Student: What chemical problem does this site on the DUF2225 domain-containing protein from Bacillota pose?

Tutor: It is a mostly helical surface where greasy side chains lie among charged ones. A binder has to cover the former without burying the latter unpartnered. The effects on binding we discuss, like the structures, come from computation rather than measurement.

Student: The target sequence is: MDFLYDNSMGCLFCIKTFKTKKPRLSRLPVRARDTDFYLRYEYVNPYVYEAVVCPHCAMAFTDKFAPLSDRSRAILQDSYIKQAQQEDFSGPRSLEQGIRSLKLALICASLISESPPVFTGLCMRIAWLNRELGNQAEELQFLKRAYDAYAYIYSEVRFDEFKISESNLLHMLAELSCRLNEPDRARKWFGSLFMLNDQDYRFLNEARDRWLDYKETLKK

The starting nanobody, numbered sequentially along its chain, is: QVQLQESGGGLVAAGGSLRLSCAASGNLNSFLELGWYRQAPGKERELVASIRKYAFPEYADSVKGRFTISRDNAKNTVYLAMASLKPEDTAVYYCAAISAFRLLPTDPAKIKYQYWGQGTQVTVSS

The predicted pose of the binder on its target:
């Protein structure tokens, strides 16, 4: 059964079209979900293909990137495009190639000052793929970057602007605090989450179970 | 290729204020992290303050509430505002920048990822 297909798309920077592999998500069963919402698929890991890399100019991006402004194009030209090395991402990808494509997209997002949700999404994907590789040091580094960005979003009270719910944001902050082994932070964020009058009892019960499980690990 | 130049150091009485500046020769967006370090005589270099993308500034415990780091993208300049200075703040202060390309795997023959200025002396008299 073929789990990948060739998709034609246009580059955000150079506007040339190119083909890239995309996963057939309807053919990929989800076997598990981690407590930070990493979905574990069978056969192909679709996160490996989320960042695309233009074979013509090397710009790396996702479908979450905004169109480039003139200023963003100039920064990207001077700080990334001029220095980029041509790499082949056109075929099936290893986990290592997936991580590299996401890191290139993160560099591009940072240079063009993409929105905080785009930045955090890339950090989470890089962390998740490093978890698959067993590279805990790299995973934690990117979970830390994601935590910082989520905390920044929360403090700026920009929920509506970024279309992210307060309960989801608090849940992520609480969960990442656990994974980063920051118990004072975890207590704060779970406390804030439980104070919300959220009607989704399954979601809230999962968070309560997670908090209890984390507290048990602290006793050891 | 990236150059960092500090300015604004000098002699100041205890309780006084100084503002350090760090002019960069490149676009500040090309850096993952920008910061100030200091080294007192006979001591190791220590982080004073840092700015990272989409994060609150971080400060050493010894300077929290007294120092403020900021950046001006139009001037490609990073600042350290220092208030309520103490003799213990006497040190050479260095500006540092870390390239966004540090996110990629290291190639031993390749790109310099960390840049330092020459340093500026701050002396706080009692």
């Amino acid at each position: 059964m073929d789990f990948l297909y060739d998709n034609s798309m246009g580059c955000l920077f150079c506007i040339k079209t190119f083909k890239t592999k995309k996963p057939r998500l309807s053919r990929l069963p989800v076997r598990a979900r981690d407590t930070d919402f990493y979905l574990r698929y069978e056969y192909v890991n679709p996160y490996v293909y989320e960042a695309v890399v233009c074979p013509h100019c090397a710009m790396a991006f996702t479908d979450k990137f905004a169109p480039l402004s003139d200023r963003s194009r100039a920064i990207l030209q001077d700080s990334y495009i001029k220095q980029a090395q041509q790499e082949d991402f056109s075929g099936p990808r290893s986990l290592e190639q997936g991580i590299r494509s996401l890191k290139l997209a993160l560099i591009c997002a940072s240079l063009i000052s993409e929105s905080p949700p785009v930045f955090t999404g890339l950090c989470m994907r890089i962390a998740w793929l490093n978890r698959e590789l067993g590279n805990q040091a790299e995973e934690l580094q990117f979970l830390k970057r994601a935590y910082d960005a989520y905390a920044y979003i929360y403090s700026e009270v920009r929920f509506d602007e970024f279309k992210i719910s307060e309960s989801n944001l608090l849940h992520m902050l609480a969960e990442l605090s656990c994974r980063l082994n920051e118990p004072d932070r975890a207590r704060k964020w779970f406390g804030s989450l439980f104070m919300l009058n959220d009607q989704d009892y399954r979601f809230l019960n999962e968070a309560r179970d997670r908090w209890l499980d984390y507290k048990e690990t602290l006793k050891k | 290729q990236v150059q960092l130049q500090e300015s604004g150091g000098g002699l100041v009485a205890a309780g006084g204020s100084l503002r350090l500046s760090c002019a960069a020769s490149g676009n500040l967006n090309s850096f993952l992290e920008l910061g100030w370090y200091r080294q007192a005589p006979g001591k190791e270099r220590e982080l004073v303050a840092s700015i990272r993308k989409y994060a609150f500034p971080e400060y050493a415990d010894s300077v929290k509430g007294r120092f403020t780091i900021s950046r001006d993208n139009a001037k490609n300049t990073v600042y350290l505002a220092m208030a309520s200075l103490k003799p213990e703040d006497t040190a050479v202060y260095y500006c540092a920048a870390i390239s966004a390309f540090r996110l990629l795997p290291t190639d031993p023959a390749k790109i310099k990822y960390q840049y330092w200025g020459q340093g500026t002396q701050v002396t706080v008299s009692s």

The first mutant changes phenylalanine 56 to glycine in CDR2 and leucine 103 to phenylalanine in CDR3. What happens?

Tutor: It is predicted to bind much more weakly, and its placement is too uncertain to read contacts from. Originally, binder Phe56 rests against target Tyr152 and Ser155, while binder Leu103 meets target Leu106 and Phe142. Removing one side chain or enlarging the other could be responsible. The starting design remains our baseline, the best so far.

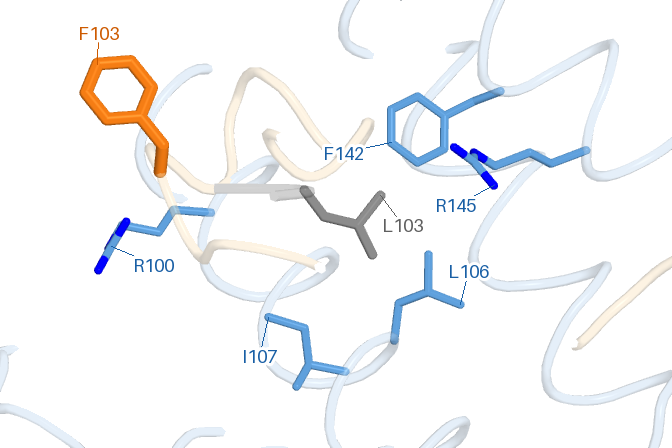
Leucine 103 to phenylalanine, overlaid on the earlier pose near target Leu106, Phe142 and Arg145, with the old side chain gray, the new one orange and target residues blue. These views use one predicted model apiece and draw its polar contacts as dashes; a bond that most other predictions lack is treated as absent in the text.

Student: What about serine 30 to alanine, in CDR1?

Tutor: Predicted binding is improved, making this the baseline. Either side chain only grazes target Ser79 and Leu111, so the contacts don't explain the gain.

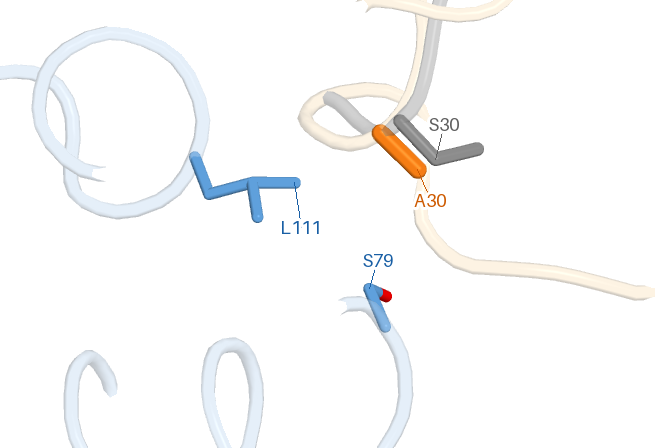
Serine 30 to alanine, beside target Ser79 and Leu111.

Student: And tyrosine 54 to methionine in CDR2, with leucine 104 to lysine in CDR3?

Tutor: Predicted binding is greatly reduced, with no reliable pose. In the baseline, binder Tyr54 hydrogen-bonds to the backbone of target Glu114 and lies against Pro116, Phe119 and Ala149. Binder Leu104 meets the target's own Leu104 and Ile107. Lysine might be repelled by target Arg100 and Lys103 nearby, but the two mutations can't be separated.

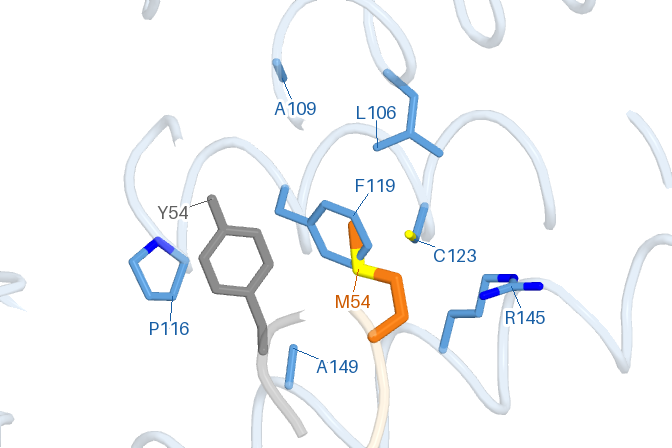
Tyrosine 54 to methionine, overlaid on the earlier pose near target Pro116, Phe119 and Ala149.

Student: How does phenylalanine 101 to serine fare, in CDR3?

Tutor: This mutant is predicted to bind more weakly. The ring covers target Tyr80 and Ile107, whereas serine makes no lasting contact. That hydrophobic patch probably needs a sizeable nonpolar partner.

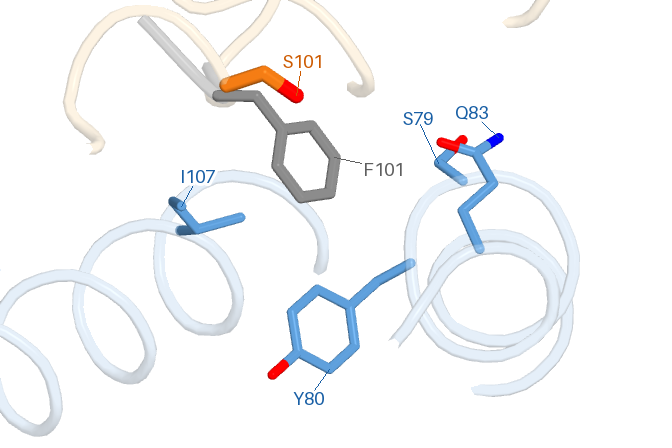
Phenylalanine 101 to serine, near target Tyr80 and Ile107.

Student: Suppose we change tyrosine 54 to phenylalanine and phenylalanine 56 to leucine.

Tutor: The pair is predicted to bind more tightly and is carried forward. Without the hydroxyl, binder Phe54 loses the hydrogen bond to target Glu114. It keeps Pro116, Phe119 and Ala149, adds Ser115 and Tyr152, and forms a backbone hydrogen bond with Ala149. Binder Leu56 only brushes target Tyr152, Ser155 and Glu156. The ring at 54 may settle better beside a smaller neighbour, though neither mutation is tested alone.

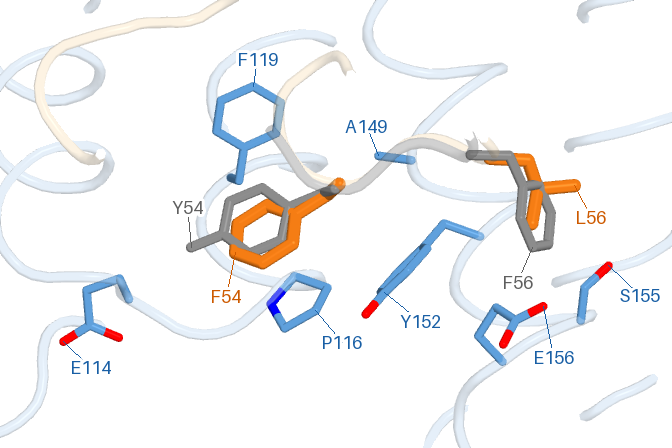
Tyrosine 54 to phenylalanine and phenylalanine 56 to leucine, among target Pro116, Phe119, Ala149 and Tyr152.

Student: What does leucine 104 to valine do?

Tutor: It reduces predicted binding. Valine, apparently too short, loses touch with target Leu104 and Ile107, and the whole pose shifts. Binder Leu32 gains contact with target Phe142 and Arg145, but binder Asn29 loses its hydrogen bond to target Ser113.

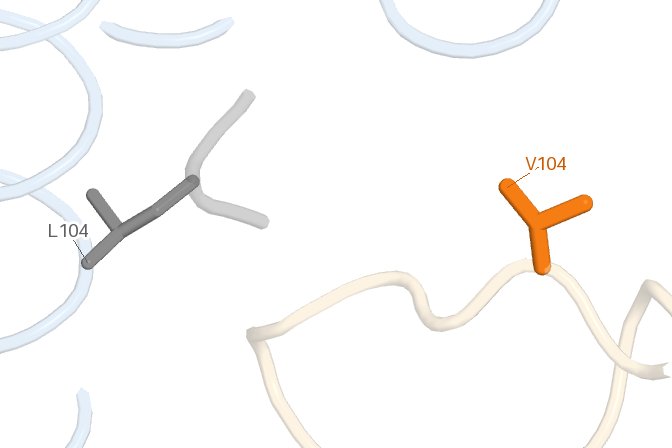
Leucine 104 to valine, with the old binder overlaid on the new pose and no target residue close enough to draw.

Student: In CDR1, what about leucine 32 to glutamine with glutamate 33 to tryptophan?

Tutor: Much weaker binding is predicted. Binder Leu32 only skims target Ser110 and Arg145 in the baseline, and glutamine gains a hydrogen bond to that arginine. However, binder Glu33's salt bridge to it disappears, and tryptophan finds no steady partner. Losing the charge pair plausibly outweighs the new bond.

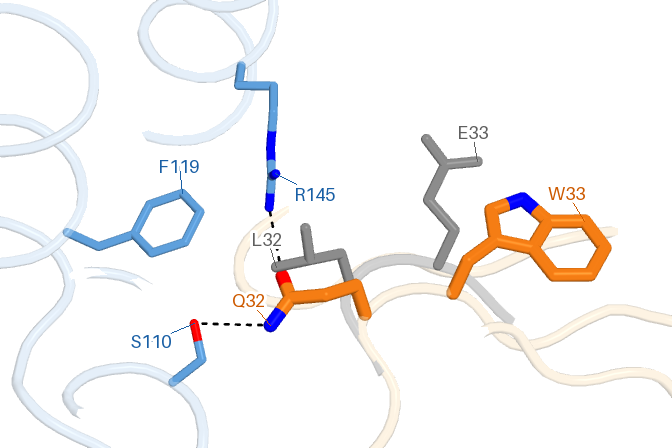
Leucine 32 to glutamine and glutamate 33 to tryptophan, near target Ser110, Phe119 and Arg145.

Student: And phenylalanine 54 to leucine, with leucine 103 to phenylalanine?

Tutor: Predicted binding is sharply reduced. Binder Leu54 keeps the ring's contacts except target Ser115. Binder Phe103 retains the backbone hydrogen bond to target Lys103 and even adds Ile107 and Arg145, so the contacts offer little explanation. Both mutants carrying Phe103 fare badly, suggesting crowding, but each has another mutation too.

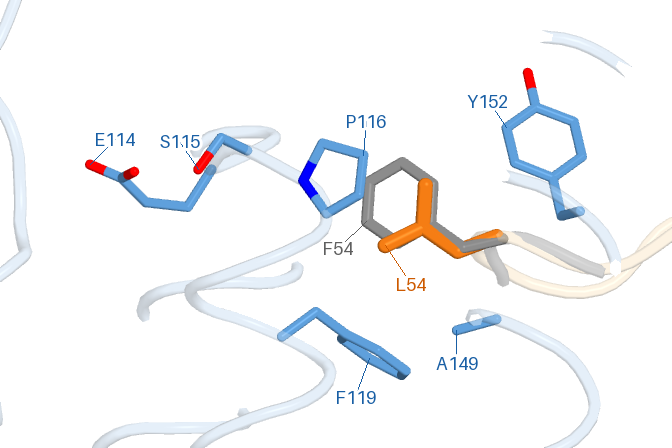
Phenylalanine 54 to leucine, among target Pro116, Phe119, Ala149 and Tyr152.

Student: What if we change glutamate 33 to arginine and, in CDR2, alanine 55 to leucine?

Tutor: That mutant is predicted to bind far more weakly, and no trustworthy pose emerges. Arginine puts a positive charge where the binder had a salt bridge to target Arg145. Leucine adds bulk where binder Ala55 sits against target Asp148. Either could hurt, although both replacements of Glu33 now accompany large predicted losses.

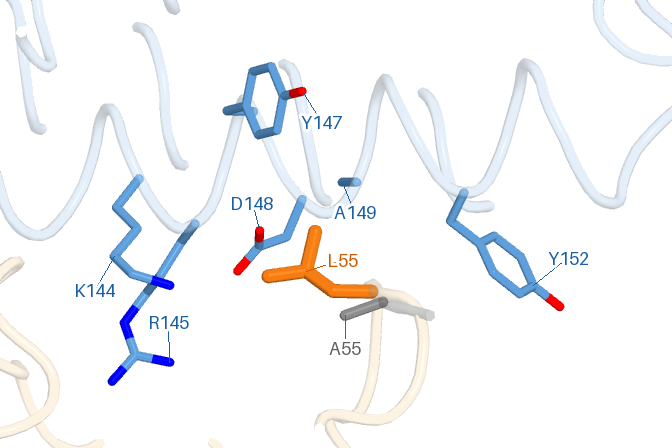
Alanine 55 to leucine, overlaid on the earlier pose near target Arg145, Asp148 and Tyr152.

Student: How about leucine 32 to threonine with leucine 104 to isoleucine?

Tutor: Predicted binding is reduced. Threonine gives up leucine's light contact with the target. Isoleucine keeps target Ile107 but trades target Leu104 for Lys103, and binder Asn29 loses its hold on target Leu111 and Ser113. Like valine, isoleucine branches next to the backbone, which may fit poorly here, though threonine could share the blame.

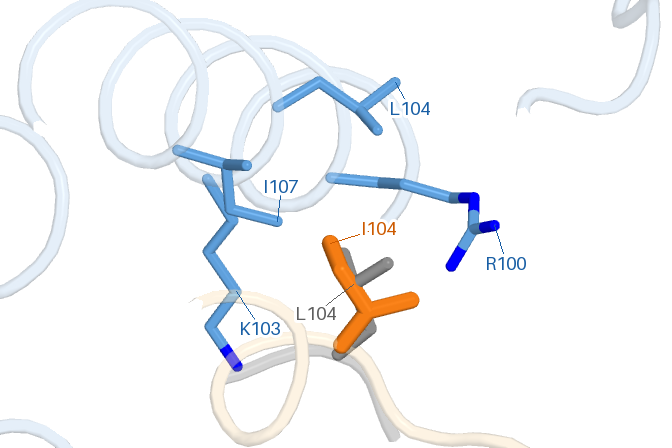
Leucine 104 to isoleucine, near target Arg100, Lys103, Leu104 and Ile107.

Student: And leucine 104 to phenylalanine?

Tutor: It is predicted to bind much more weakly. The ring keeps target Leu104 and Ile107 and also reaches Arg100 and Lys103, but neighbouring binder Leu103 loses its backbone hydrogen bond to that lysine. The extra bulk may push the loop out of place, so touching more residues need not help.

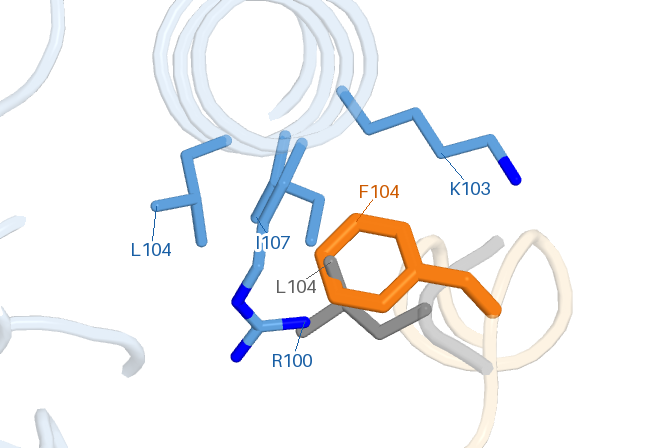
Leucine 104 to phenylalanine, against target Arg100, Lys103, Leu104 and Ile107.

Student: What comes of alanine 100 to leucine and isoleucine 111 to leucine, both in CDR3?

Tutor: Tighter binding is predicted, and both join the baseline. Alanine meets only target Ile107, while leucine extends to target Ser110 and Leu111. Binder Leu32 also settles against target Arg145. Binder residue 111 has no consistent contact before or after, so better hydrophobic coverage from position 100 is the likelier cause, though it isn't isolated.

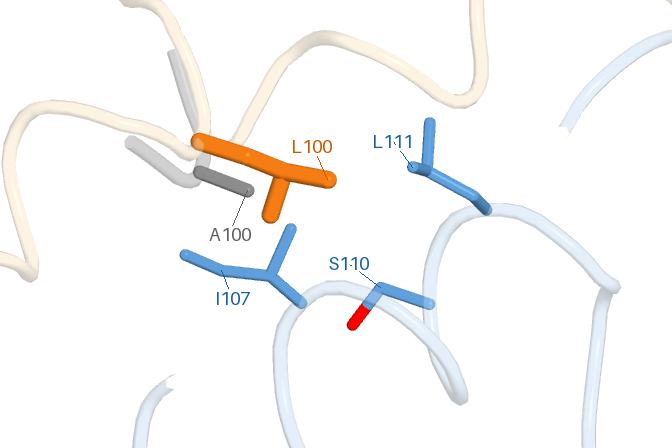
Alanine 100 to leucine, beside target Ile107, Ser110 and Leu111.

Student: What about phenylalanine 54 to tyrosine, with proline 105 to alanine in CDR3?

Tutor: Predicted binding is improved, and this becomes the baseline. Binder Tyr54 regains the hydrogen bond to target Glu114's backbone and touches Ser110, giving up Ser115, Tyr152 and the bond to Ala149. Binder Lys53 switches its hydrogen bond from target Ser110 to Ser113. Binder Ala105, like proline, hardly meets the target, but might relax the loop. Since both directions of the swap at 54 accompany predicted gains, the partner mutations may matter more than the hydroxyl.

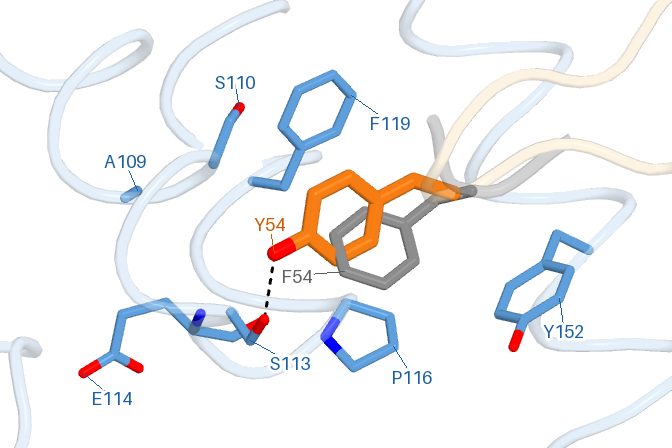
Phenylalanine 54 to tyrosine, among target Ser110, Glu114, Pro116 and Phe119.

Student: And alanine 30 to methionine, with tyrosine 54 to valine?

Tutor: Predicted binding is essentially unchanged, so the baseline stays. Binder Met30 merely grazes target Leu111. Binder Val54 loses the bond to target Glu114 but keeps Pro116 and Phe119, adds Tyr152 and forms a backbone hydrogen bond with Ala149. A ring therefore seems dispensable here, at least alongside Met30.

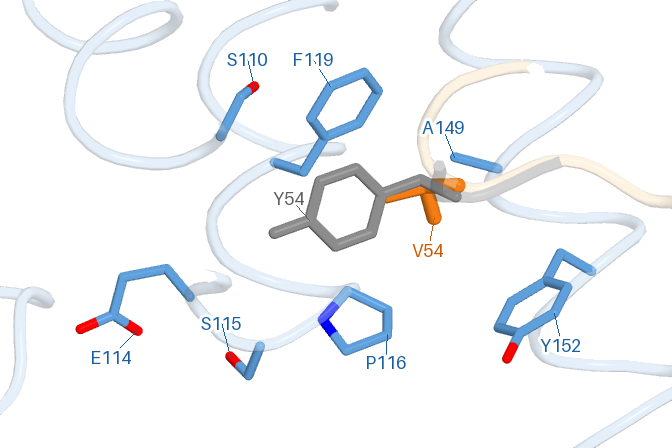
Tyrosine 54 to valine, among target Pro116, Phe119, Ala149 and Tyr152.

Student: What happens with leucine 104 to glutamate?

Tutor: Predicted binding stays about the same, and leucine is kept. Glutamate loses contact with target Lys103 and Leu104, but still lies along Ile107 and forms a salt bridge with Arg100. The charge pair presumably makes up for the lost nonpolar contact.

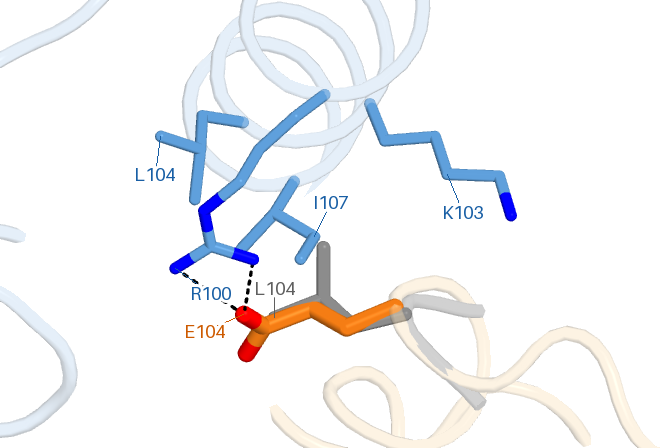
Leucine 104 to glutamate, near target Arg100, Lys103, Leu104 and Ile107.

Student: How does asparagine 27 to tryptophan in CDR1 fare with tyrosine 54 to serine?

Tutor: The mutant is predicted to bind far more weakly, and its pose is unresolved. In the baseline, binder Asn27 rests on target Ile75, where tryptophan may be too large. Serine, small and polar, could leave target Pro116 and Phe119 uncovered. We can't tell which matters more.

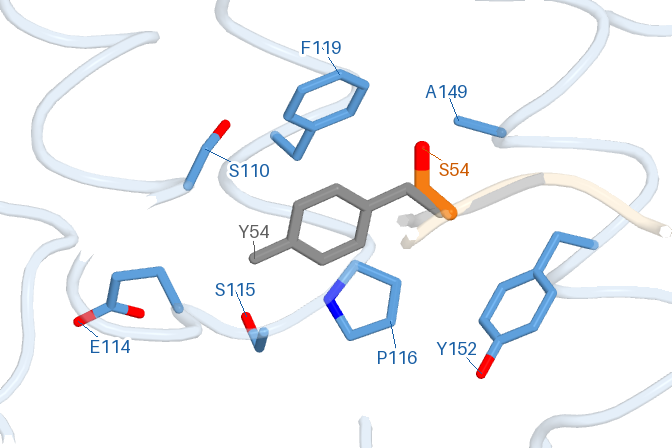
Tyrosine 54 to serine, overlaid on the earlier pose near target Glu114, Pro116 and Phe119.

Student: And leucine 104 to serine?

Tutor: Predicted binding is greatly reduced. Serine leaves target Lys103, Leu104 and Ile107 and only brushes Glu138 and Gln141, while binder Leu100 loses target Leu111. Serine seems to offer neither leucine's nonpolar reach nor glutamate's compensating charge.

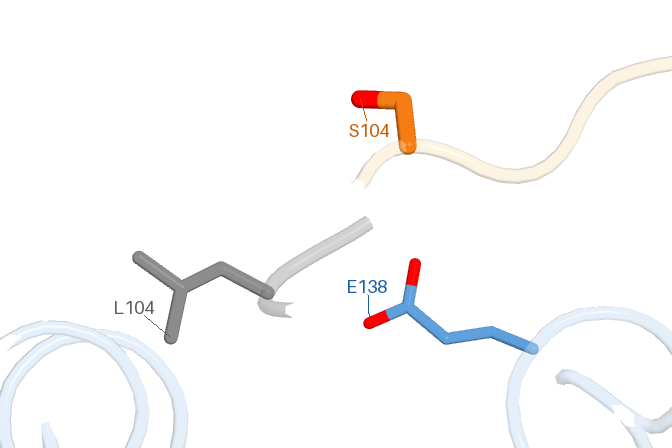
Leucine 104 to serine, with the old binder overlaid on the new pose near target Glu138.

Student: Which design comes out best overall?

Tutor: The baseline carrying Ala30, Leu56, Leu100, Ala105 and Leu111, with Tyr54 restored. It is predicted to bind far more tightly than the start, with a confidently modelled interface. Its sequence is: QVQLQESGGGLVAAGGSLRLSCAASGNLNAFLELGWYRQAPGKERELVASIRKYALPEYADSVKGRFTISRDNAKNTVYLAMASLKPEDTAVYYCAAISLFRLLATDPAKLKYQYWGQGTQVTVSS

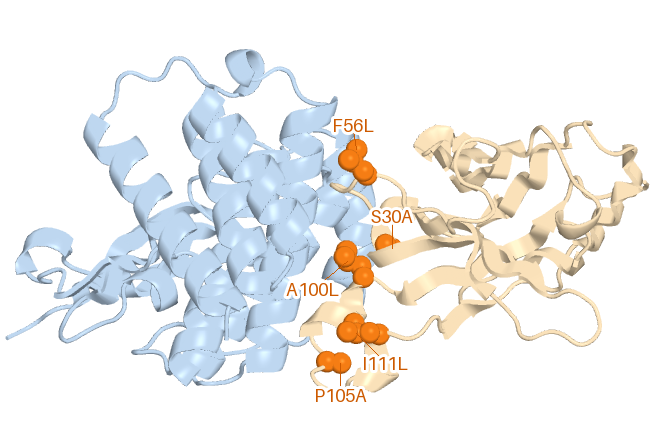
The final complex, with the target pale blue, the binder pale orange and side chains that differ from the start as orange spheres.

Student: So what does this target want from a binder?

Tutor: The predictions favor nonpolar CDR3 side chains around target Ile107: binder Leu100, Phe101, Leu103 and Leu104. Position 104 appears to need reach without excess bulk, with glutamate an even trade through target Arg100. In CDR2, they favor covering target Pro116 and Phe119 from position 54. Tyrosine, phenylalanine and valine each serve in some context, while leucine, methionine and serine appear only in poorly faring double mutants. Binder Leu56 sits by target Tyr152.

Among polar contacts, they favor keeping binder Glu33, which can pair with target Arg145. The best design also has binder Asn29 and Lys53 hydrogen-bonding to target Ser113, and binder Arg52 pairing with target Asp148.

They argue against serine at binder position 101 and valine, serine or phenylalanine at 104. Less certainly, because the evidence comes from paired mutations, they disfavor replacing Glu33, enlarging Leu103, or putting lysine or isoleucine at 104.